The target was a putative two-component transcriptional regulator of the winged helix family, from Paenibacillus.

Target sequence: MYSSFEQRIKTAAGAGFLPERTGQPNRRMMMVSKNTAGIHEAVTLLMDDGFDVYLSQQLPSREQVTQLAIELLICDLSPQKAAAADAVAAAAQLLVDAGVQASRILFLVAEPTLADCLTAGISAEMLVWPGHAREALLHARRLMRSGASSEASLAQTSEARHVDSGGNAAAANGVRQFKDLDIDLGRMAVYRDNRQLRLTRTEYELLLVLLNADGSVLTRDAITERIWGCAMFGNSNTVDVHIKTLRKKLGDNAIFPKYVATVRGAGYRLADERPGQQPRYSAPASAVSV

Starting minibinder: MRKTFRIRNSKGQTLIIAVENRKGSGYVVVEVVVDGDDIEVFLRSDPEENLVRLLRLFLSEEDIERNRETIERILEEVEKE

Folding the sequences together gives this model.
């Protein structure tokens, strides 16, 4: 009945998009960007990692997502300058309407856009861009792995990603305390005075990462690795934006920290037990005593 | 080497299909331009299957049969090496 040509032309629509019981999933993805030069290094790294990459300047239609069997989408909105949180929300809705799983979408956004999204309570996966192409690759790997088990990975992020020795989730058995905060690990919620603080997932995980470090200074790279499971090369402002919004929601500040202290040139740590302890340099002149 | 092909579909659109086999890098670049839409695809693992998925966005079963010879040449370029 069919010739060799007809068999070669036959394609099972949606096969790579559905969960499969076989061993290796297809790794078809699309990148959407109006600035293709700015994302070309990321495309190269993704191809080297085994992704088949479709590059477009337009958001895909439902037909495109289905026919191309797109499993992951990276949407570059970093050139957007105005109304940026609304643009992210609108794009997320269009992509979900086109059939892309929300857990399989990564937005590349300018730093102010990320801050606006976090303030507005937008929960999309976002990465500050321009940035390091390898970071985009590592996020792509994470989203491909975790899309089927997102709730389990949330509950275990501090434990699973840092599991060399450190079972704090099991030891805490659902609740940890820090100063006037109660951290409910099972609900992934933080309370103060019995009222829930409305933290994003990343802000919650950031607080846990600092708590698990038990006062040690964590670099941006260490924080990124623990929250997103990836090693970074160089500066990413994504961590700084999340710290700033976490501080705002905690009613904290960098000068007289109650919860989160900045260590200039090194990273972040939990603030000391006593409010108003001076984290600033007023400094090493007093240290000259010995 | 980059090679260009043209296919007219039943919607009256002209597909401009460019294929560049990147021998030293282990992948093939395919670009399809239709009415100002430009999709560029970097094919590594299943280049024939992924090309066919891309073509089916624009070509019906009738279009594929009508253009069999051209499509066979495109598939040959994608599988070259």
């Amino acid at each position: 009945m069919y010739s060799s040509f007809e068999q070669r032309i036959k394609t099972a629509a949606g096969a790579g998009f559905l969960p499969e019981r076989t061993g290796q999933p297809n790794r078809r993805m699309m990148m959407v960007s109006k600035n293709t030069a700015g994302i070309h290094e990321a495309v190269t790294l993704l191809m080297d990692d085994g992704f088949d990459v479709y590059l477009s300047q337009q958001l895909p239609s439902r037909e495109q997502v289905t026919q191309l069997a797109i499993e992951l989408l990276i949407c570059d909105l970093s050139p957007q300058k105005a109304a940026a949180a609304d643009a992210v929300a609108a794009a997320a809705q269009l992509l979900v309407d086109a059939g892309v799983q929300a857990s399989r979408i990564l937005f590349l956004v300018a730093e102010p856009t990320l801050a606006d999204c976090l303030t507005a309570g937008i929960s999309a996966e976002m990465l500050v861009w321009p940035g390091h192409a390898r970071e985009a690759l590592l996020h792509a790997r994470r989203l491909m792995r975790s899309g089927a088990s997102s709730e389990a990975s949330l509950a275990q992020t501090s434990e699973a990603r840092h599991v060399d020795s450190g079972g704090n989730a099991a030891a805490a058995n659902g609740v940890r305390q820090f100063k006037d905060l109660d951290i409910d690990l099972g609900r992934m919620a933080v309370y103060r005075d019995n009222r829930q603080l409305r933290l994003t997932r990343t802000e919650y995980e950031l607080l846990l990462v600092l708590l698990n470090a038990d006062g040690s200074v964590l670099t941006r790279d260490a924080i990124t690795e623990r929250i997103w499971g990836c090693a970074m090369f160089g500066n990413s402002n994504t961590v700084d934006v999340h710290i700033k919004t976490l501080r705002k929601k905690l009613g904290d500040n960098a000068i007289f920290p109650k919860y989160v202290a900045t260590v200039r040139g090194a990273g972040y740590r939990l603030a000391d037990e006593r409010p108003g302890q001076q984290p600033r340099y007023s400094a090493p002149a007093s240290a000259v005593s010995v | 080497m980059r090679k260009t092909f043209r296919i007219r579909n039943s919607k009256g659109q002209t597909l401009i299909i460019a294929v560049e086999n990147r021998k030293g890098s282990g992948y093939v670049v395919v670009e399809v331009v239709v009415d100002g839409d430009d999709i560029e695809v970097f094919l590594r693992s299943d280049p024939e299957e992924n090309l066919v998925r891309l073509l089916r966005l624009f070509l019906s079963e009738e279009d594929i049969e009508r253009n069999r010879e051209t499509i066979e040449r495109i598939l040959e370029e994608v599988e070259k090496e």

Every structure here was computed, and the effect of each substitution was inferred from the predicted interface rather than measured.

We began with Leu57 to Phe, in the binder's first helix, and predicted binding came out weaker than for the starting design. The leucine had nestled against the target's Glu63, Gln64, Gln67 and Leu68. With phenylalanine, the complex could not be placed reliably, so perhaps the ring was too bulky for that spot.

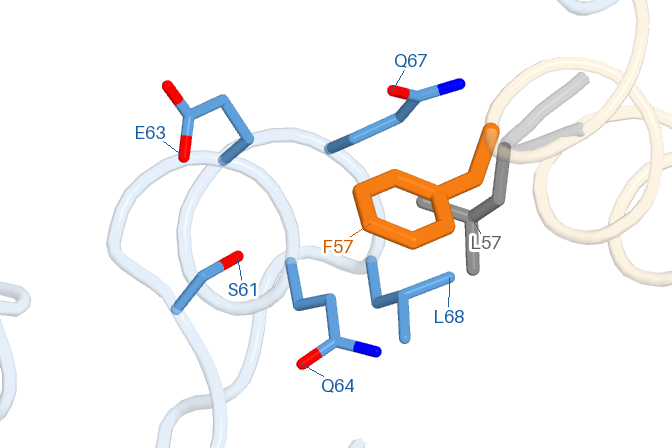
Leu57 to Phe near the target's Ser61, Glu63, Gln64, Gln67 and Leu68, with the old side chain gray, the new one orange and target residues blue. Each close-up shows one of several predicted models, with close polar atoms joined by dashes; the description keeps to bonds found in a majority of the models.

Ile39 to Lys, together with Ile71 to Phe, was expected to leave affinity intact. Position 39, on the binder's fourth strand, only grazed the target either way. In the second helix, Phe71 kept the contact with the target's Phe5 and also reached Ile9. Meanwhile, the binder's Arg44 lost its bonds to the target's Met47, Asp48 and Asp52, so gains and losses may have cancelled.

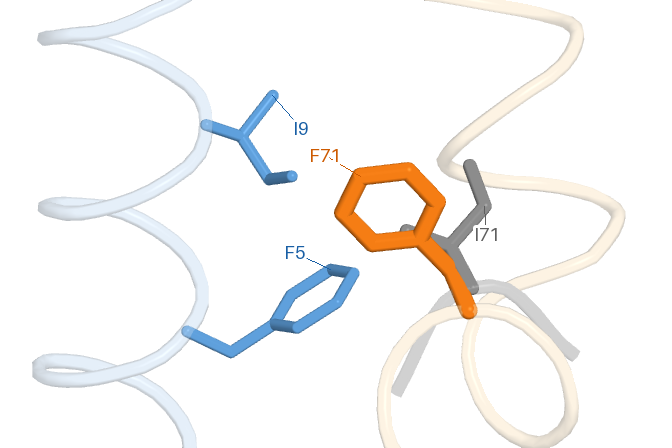
Ile71 to Phe, with the target's Phe5 and Ile9.

Introducing Tyr27 to Val and Ile64 to Phe left predicted affinity essentially unchanged. On the binder's third strand, the short valine hardly reached the target's Met47, where tyrosine had rested. In the second helix, Phe64 held on to the target's Ile9 but let go of Phe5. Apparently neither lost contact was essential.

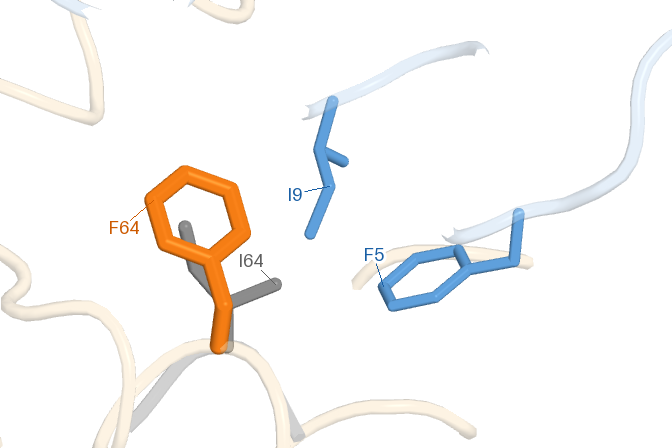
Ile64 to Phe, with the target's Phe5 and Ile9.

The Glu72 to Asp mutant was modelled to bind about as tightly as the starting design. Glutamate, in the binder's second helix, had leaned on the target's Phe5, and the shorter aspartate only brushed it. That contact probably contributed little.

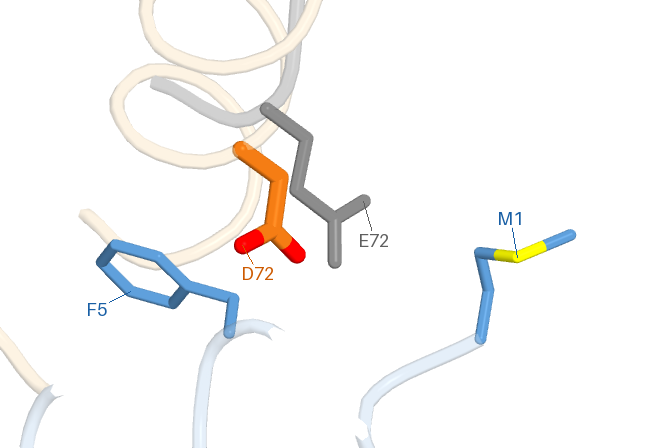
Glu72 to Asp, with the target's Met1 and Phe5.

With Glu48 to Lys, in the binder's first helix, computed binding strength again seemed level. Reversing the charge removed a salt bridge to the target's Arg8, and the lysine found no lasting partner. The binder shifted, its Glu49 parting from the target's Arg28 while its Leu43 met the target's Asp52. The contacts did not explain why this cost so little.

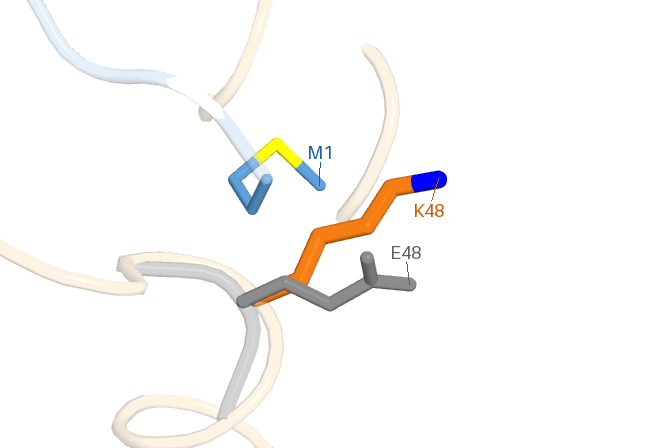
Glu48 to Lys near the target's Met1, with the old binder laid onto the new pose.

Glu40 to Ile, paired with Glu76 to Asp, was expected to raise affinity. Position 40, on the binder's fourth strand, kept its backbone hydrogen bond to the target's Leu55, and isoleucine is a good strand former. In the second helix, Glu76 had lacked a stable partner, whereas Asp76 formed a salt bridge with the target's Arg8. Either substitution could have been responsible, and both went forward in the best design so far.

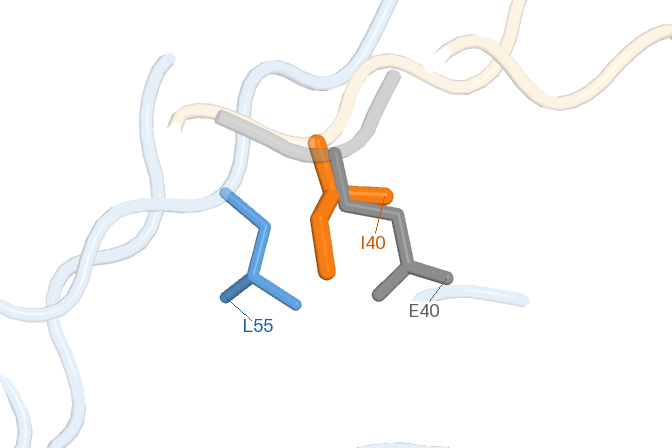
Glu40 to Ile, with the target's Leu55.

Putting Glu79 to Asp into that design left its predicted affinity about the same. Near the end of the binder's second helix, a glancing contact with the target's Arg8 became a salt bridge. That arginine already had the binder's Glu48 and Asp76 as partners, so another acid may have had little to add.

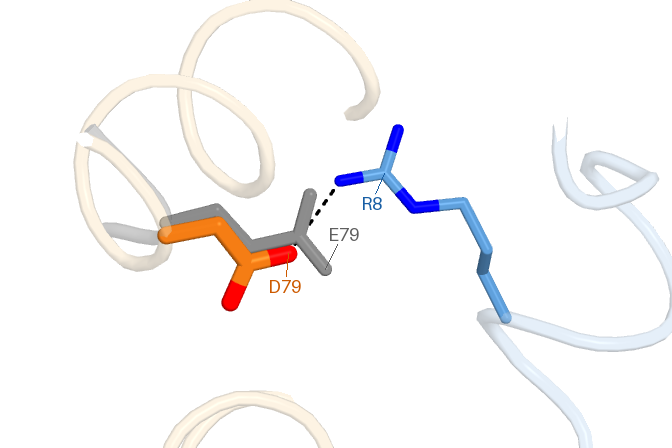
Glu79 to Asp, with the target's Arg8.

The Glu79 to Gln mutant was likewise predicted to bind about as tightly as the best design so far. Neutral glutamine skimmed the target's Arg8 just as glutamate had. Charge seemed to matter little here, and Glu79 stayed.

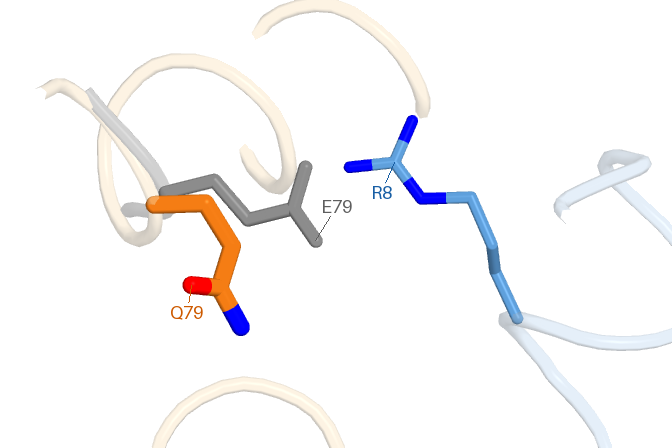
Glu79 to Gln, with the target's Arg8.

For Asp37 to Val with Phe42 to His, both on the binder's fourth strand, predicted binding was weaker. Position 37 gave up only a faint contact with the target's Gln58. Phe42 had sat among the target's Val43, Met47, Val53 and Leu55, and histidine kept the backbone hydrogen bond to Val53 but no longer packed against it. A polar ring in that greasy patch was the likelier culprit, although this pair could not settle it.

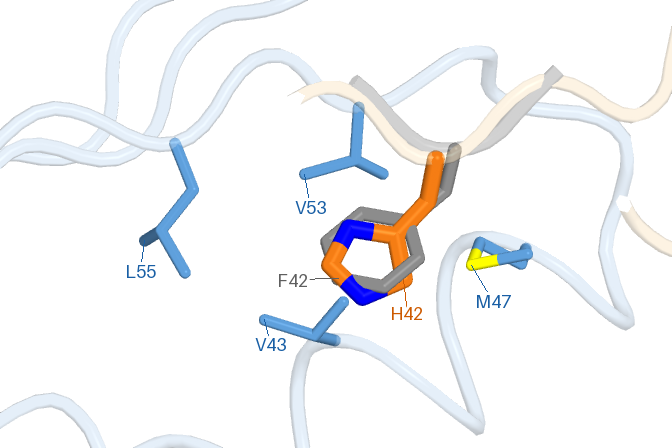
Phe42 to His, with the target's Val43, Met47, Val53 and Leu55.

Ile40 to Trp, combined with Arg53 to Gln, was expected to lower affinity. Tryptophan kept the strand's hydrogen bond and added packing against the target's Leu55 and Phe233. In the binder's first helix, Arg53 had lain along the target's Arg28 and Leu68, despite the like charge of Arg28. Glutamine still hydrogen-bonded to the target's Gln67 but packed against Leu18 instead, and the binder's Glu49 lost its salt bridge to the target's Arg28. That rearrangement may have hurt, though the blame could not be divided.

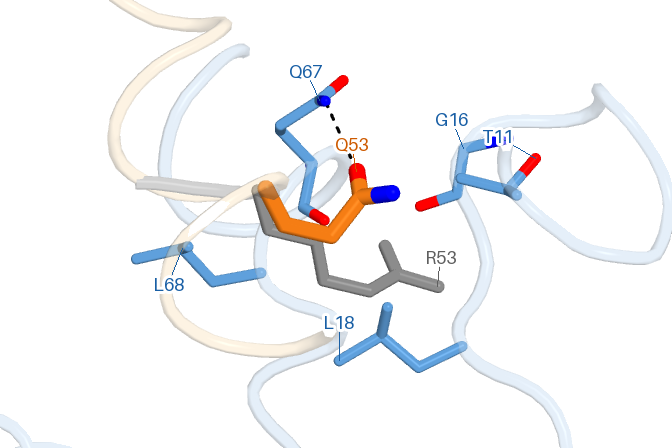
Arg53 to Gln among the target's Thr11, Gly16, Leu18, Gln67 and Leu68, with the old binder laid onto the new pose.

Introducing Leu75 to Met, in the binder's second helix, left computed affinity about where it was. Leucine had rested on the target's Arg8, and the longer methionine touched Phe5 as well. Elsewhere, the binder's Asn50 and Val52 lost contact with the target's Tyr54 and Thr11, respectively, possibly offsetting any benefit. Leucine stayed.

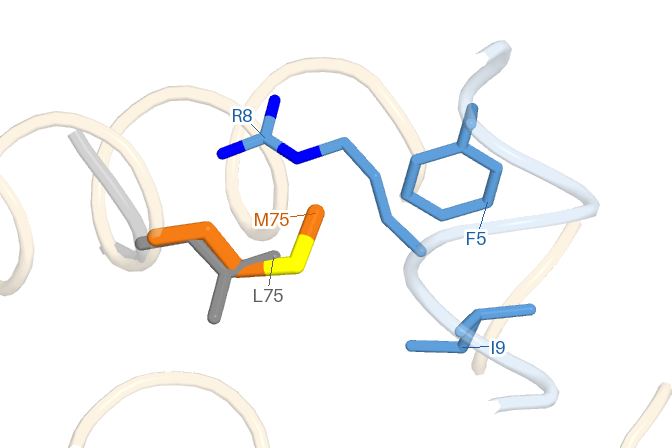
Leu75 to Met, with the target's Phe5, Arg8 and Ile9.

The Leu54 to Met mutant was predicted to bind more tightly than the best design so far. This side chain, in the binder's first helix, traded the target's Leu68 for Tyr54. Methionine is flexible and its sulfur sits well against aromatic rings, which may explain the gain. It was carried forward, although the binder's Asp46 now lay close to the like-charged Asp52 of the target.

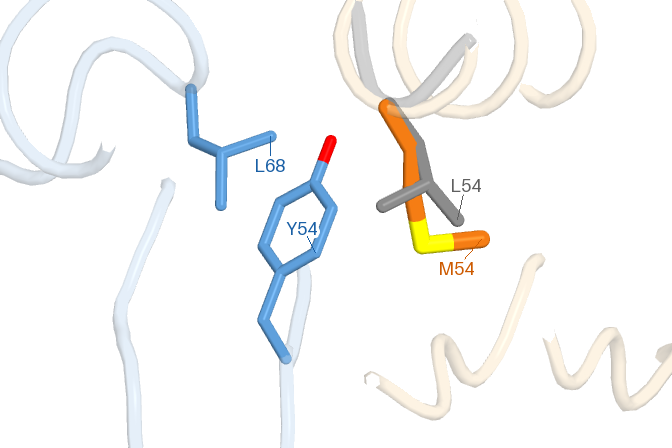
Leu54 to Met, with the target's Tyr54 and Leu68 and the old binder laid onto the new pose.

We then saw Leu75 to Met again, now alongside Met54, and predicted binding was weaker than for the best design so far. As before, methionine added the target's Phe5 to its contact with Arg8, and this time the binder's Arg44 and Ser45 gained backbone hydrogen bonds to the target's Asp52. Nothing there accounted for the drop, but a substitution that looked harmless in one design had looked costly in another.

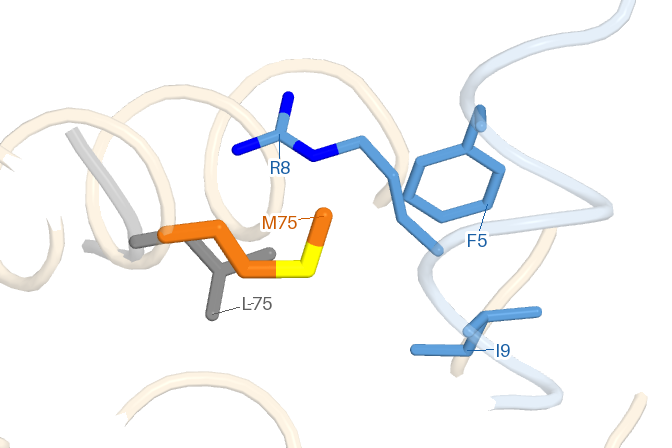
Leu75 to Met, with the target's Phe5, Arg8 and Ile9.

Leu75 to Phe was also expected to lower affinity. The ring spread over the target's Phe5, Arg8 and Ile9. However, the binder's Met54 came off the target's Tyr54, and the binder's Glu79 replaced Asp76 in pairing with the target's Arg8. Extra bulk may have unsettled the fit, and neither replacement for this leucine had turned more contact into better predicted binding.

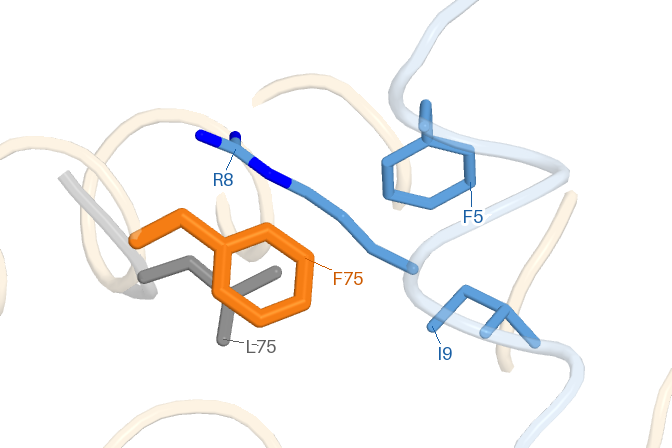
Leu75 to Phe, with the target's Phe5, Arg8 and Ile9.

Introducing Asp46 to Asn, in the loop before the binder's first helix, increased predicted affinity. The aspartate had sat near the target's Asp52, acid facing acid. Asparagine, similar in size but neutral, made only slight contact there, so the gain plausibly came from relieving repulsion. This became the best design so far.

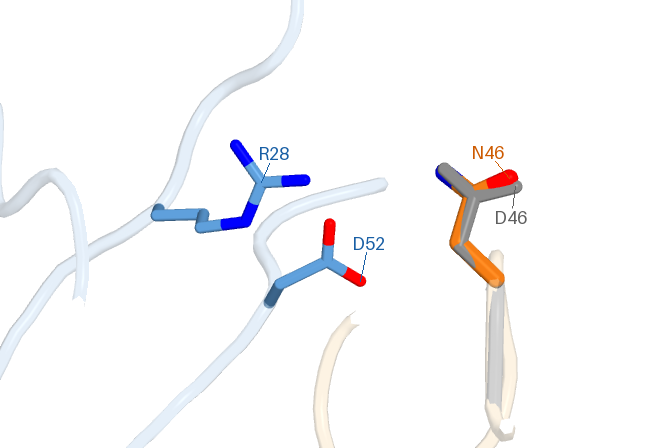
Asp46 to Asn, with the target's Arg28 and Asp52.

The Phe42 to His mutant, now with no accompanying substitution, was modelled to bind far less tightly than the best design so far. Histidine again kept the backbone hydrogen bond and its contacts with the target's Val43, Met47 and Leu55, while losing the packing against Val53. New hydrogen bonds from the binder's Arg44 and Ser45 did not compensate. The size of the loss suggested that this patch needed a nonpolar ring.

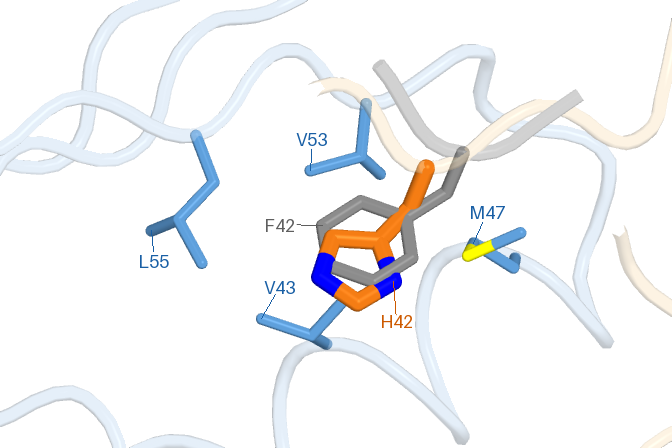
Phe42 to His, with the target's Val43, Met47, Val53 and Leu55.

The best design overall therefore carried Glu40 to Ile, Asp46 to Asn, Leu54 to Met and Glu76 to Asp. It was predicted to bind far better than the starting design, with a confidently modelled interface.

Final sequence: MRKTFRIRNSKGQTLIIAVENRKGSGYVVVEVVVDGDDIIVFLRSNPEENLVRMLRLFLSEEDIERNRETIERILDEVEKE

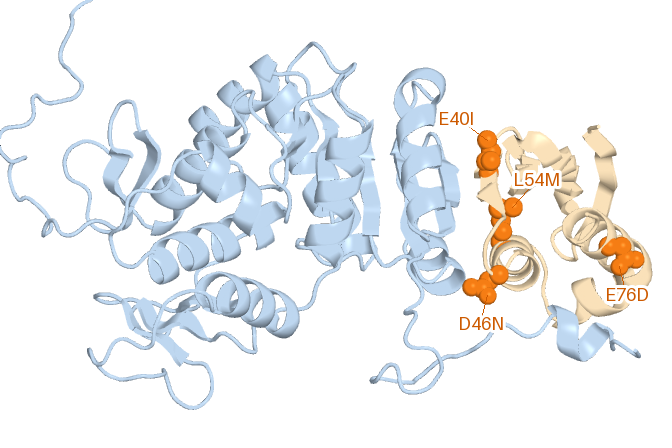
The whole final complex, with the target pale blue, the binder pale orange and the side chains that differ from the start as orange spheres.

So what did this target want? The predictions favored a binder strand pairing with the target's Val53 and Leu55, with Phe42 filling the hydrophobic patch beside it. In the binder's first helix, they favored Met54 against the target's Tyr54 and Leu57 against the target's Gln64, Gln67 and Leu68. The binder's Asn50 and Arg53 supplied hydrogen bonds, and its Glu49 paired with the target's Arg28. Near the target's Asp52, a neutral residue at binder position 46 was preferred.

In the second helix, the predictions favored keeping Leu75 on the target's Arg8, while binder positions 64, 71 and 72, around the target's Phe5, tolerated the changes tried. Ile40 and Asp76 were favored as a pair, but a further salt bridge to the target's Arg8 brought nothing. The things to avoid in the binder, on these predictions, were an acid at 46, a larger side chain at 57 or 75, tryptophan at 40 combined with glutamine at 53 and, above all, a polar ring at 42.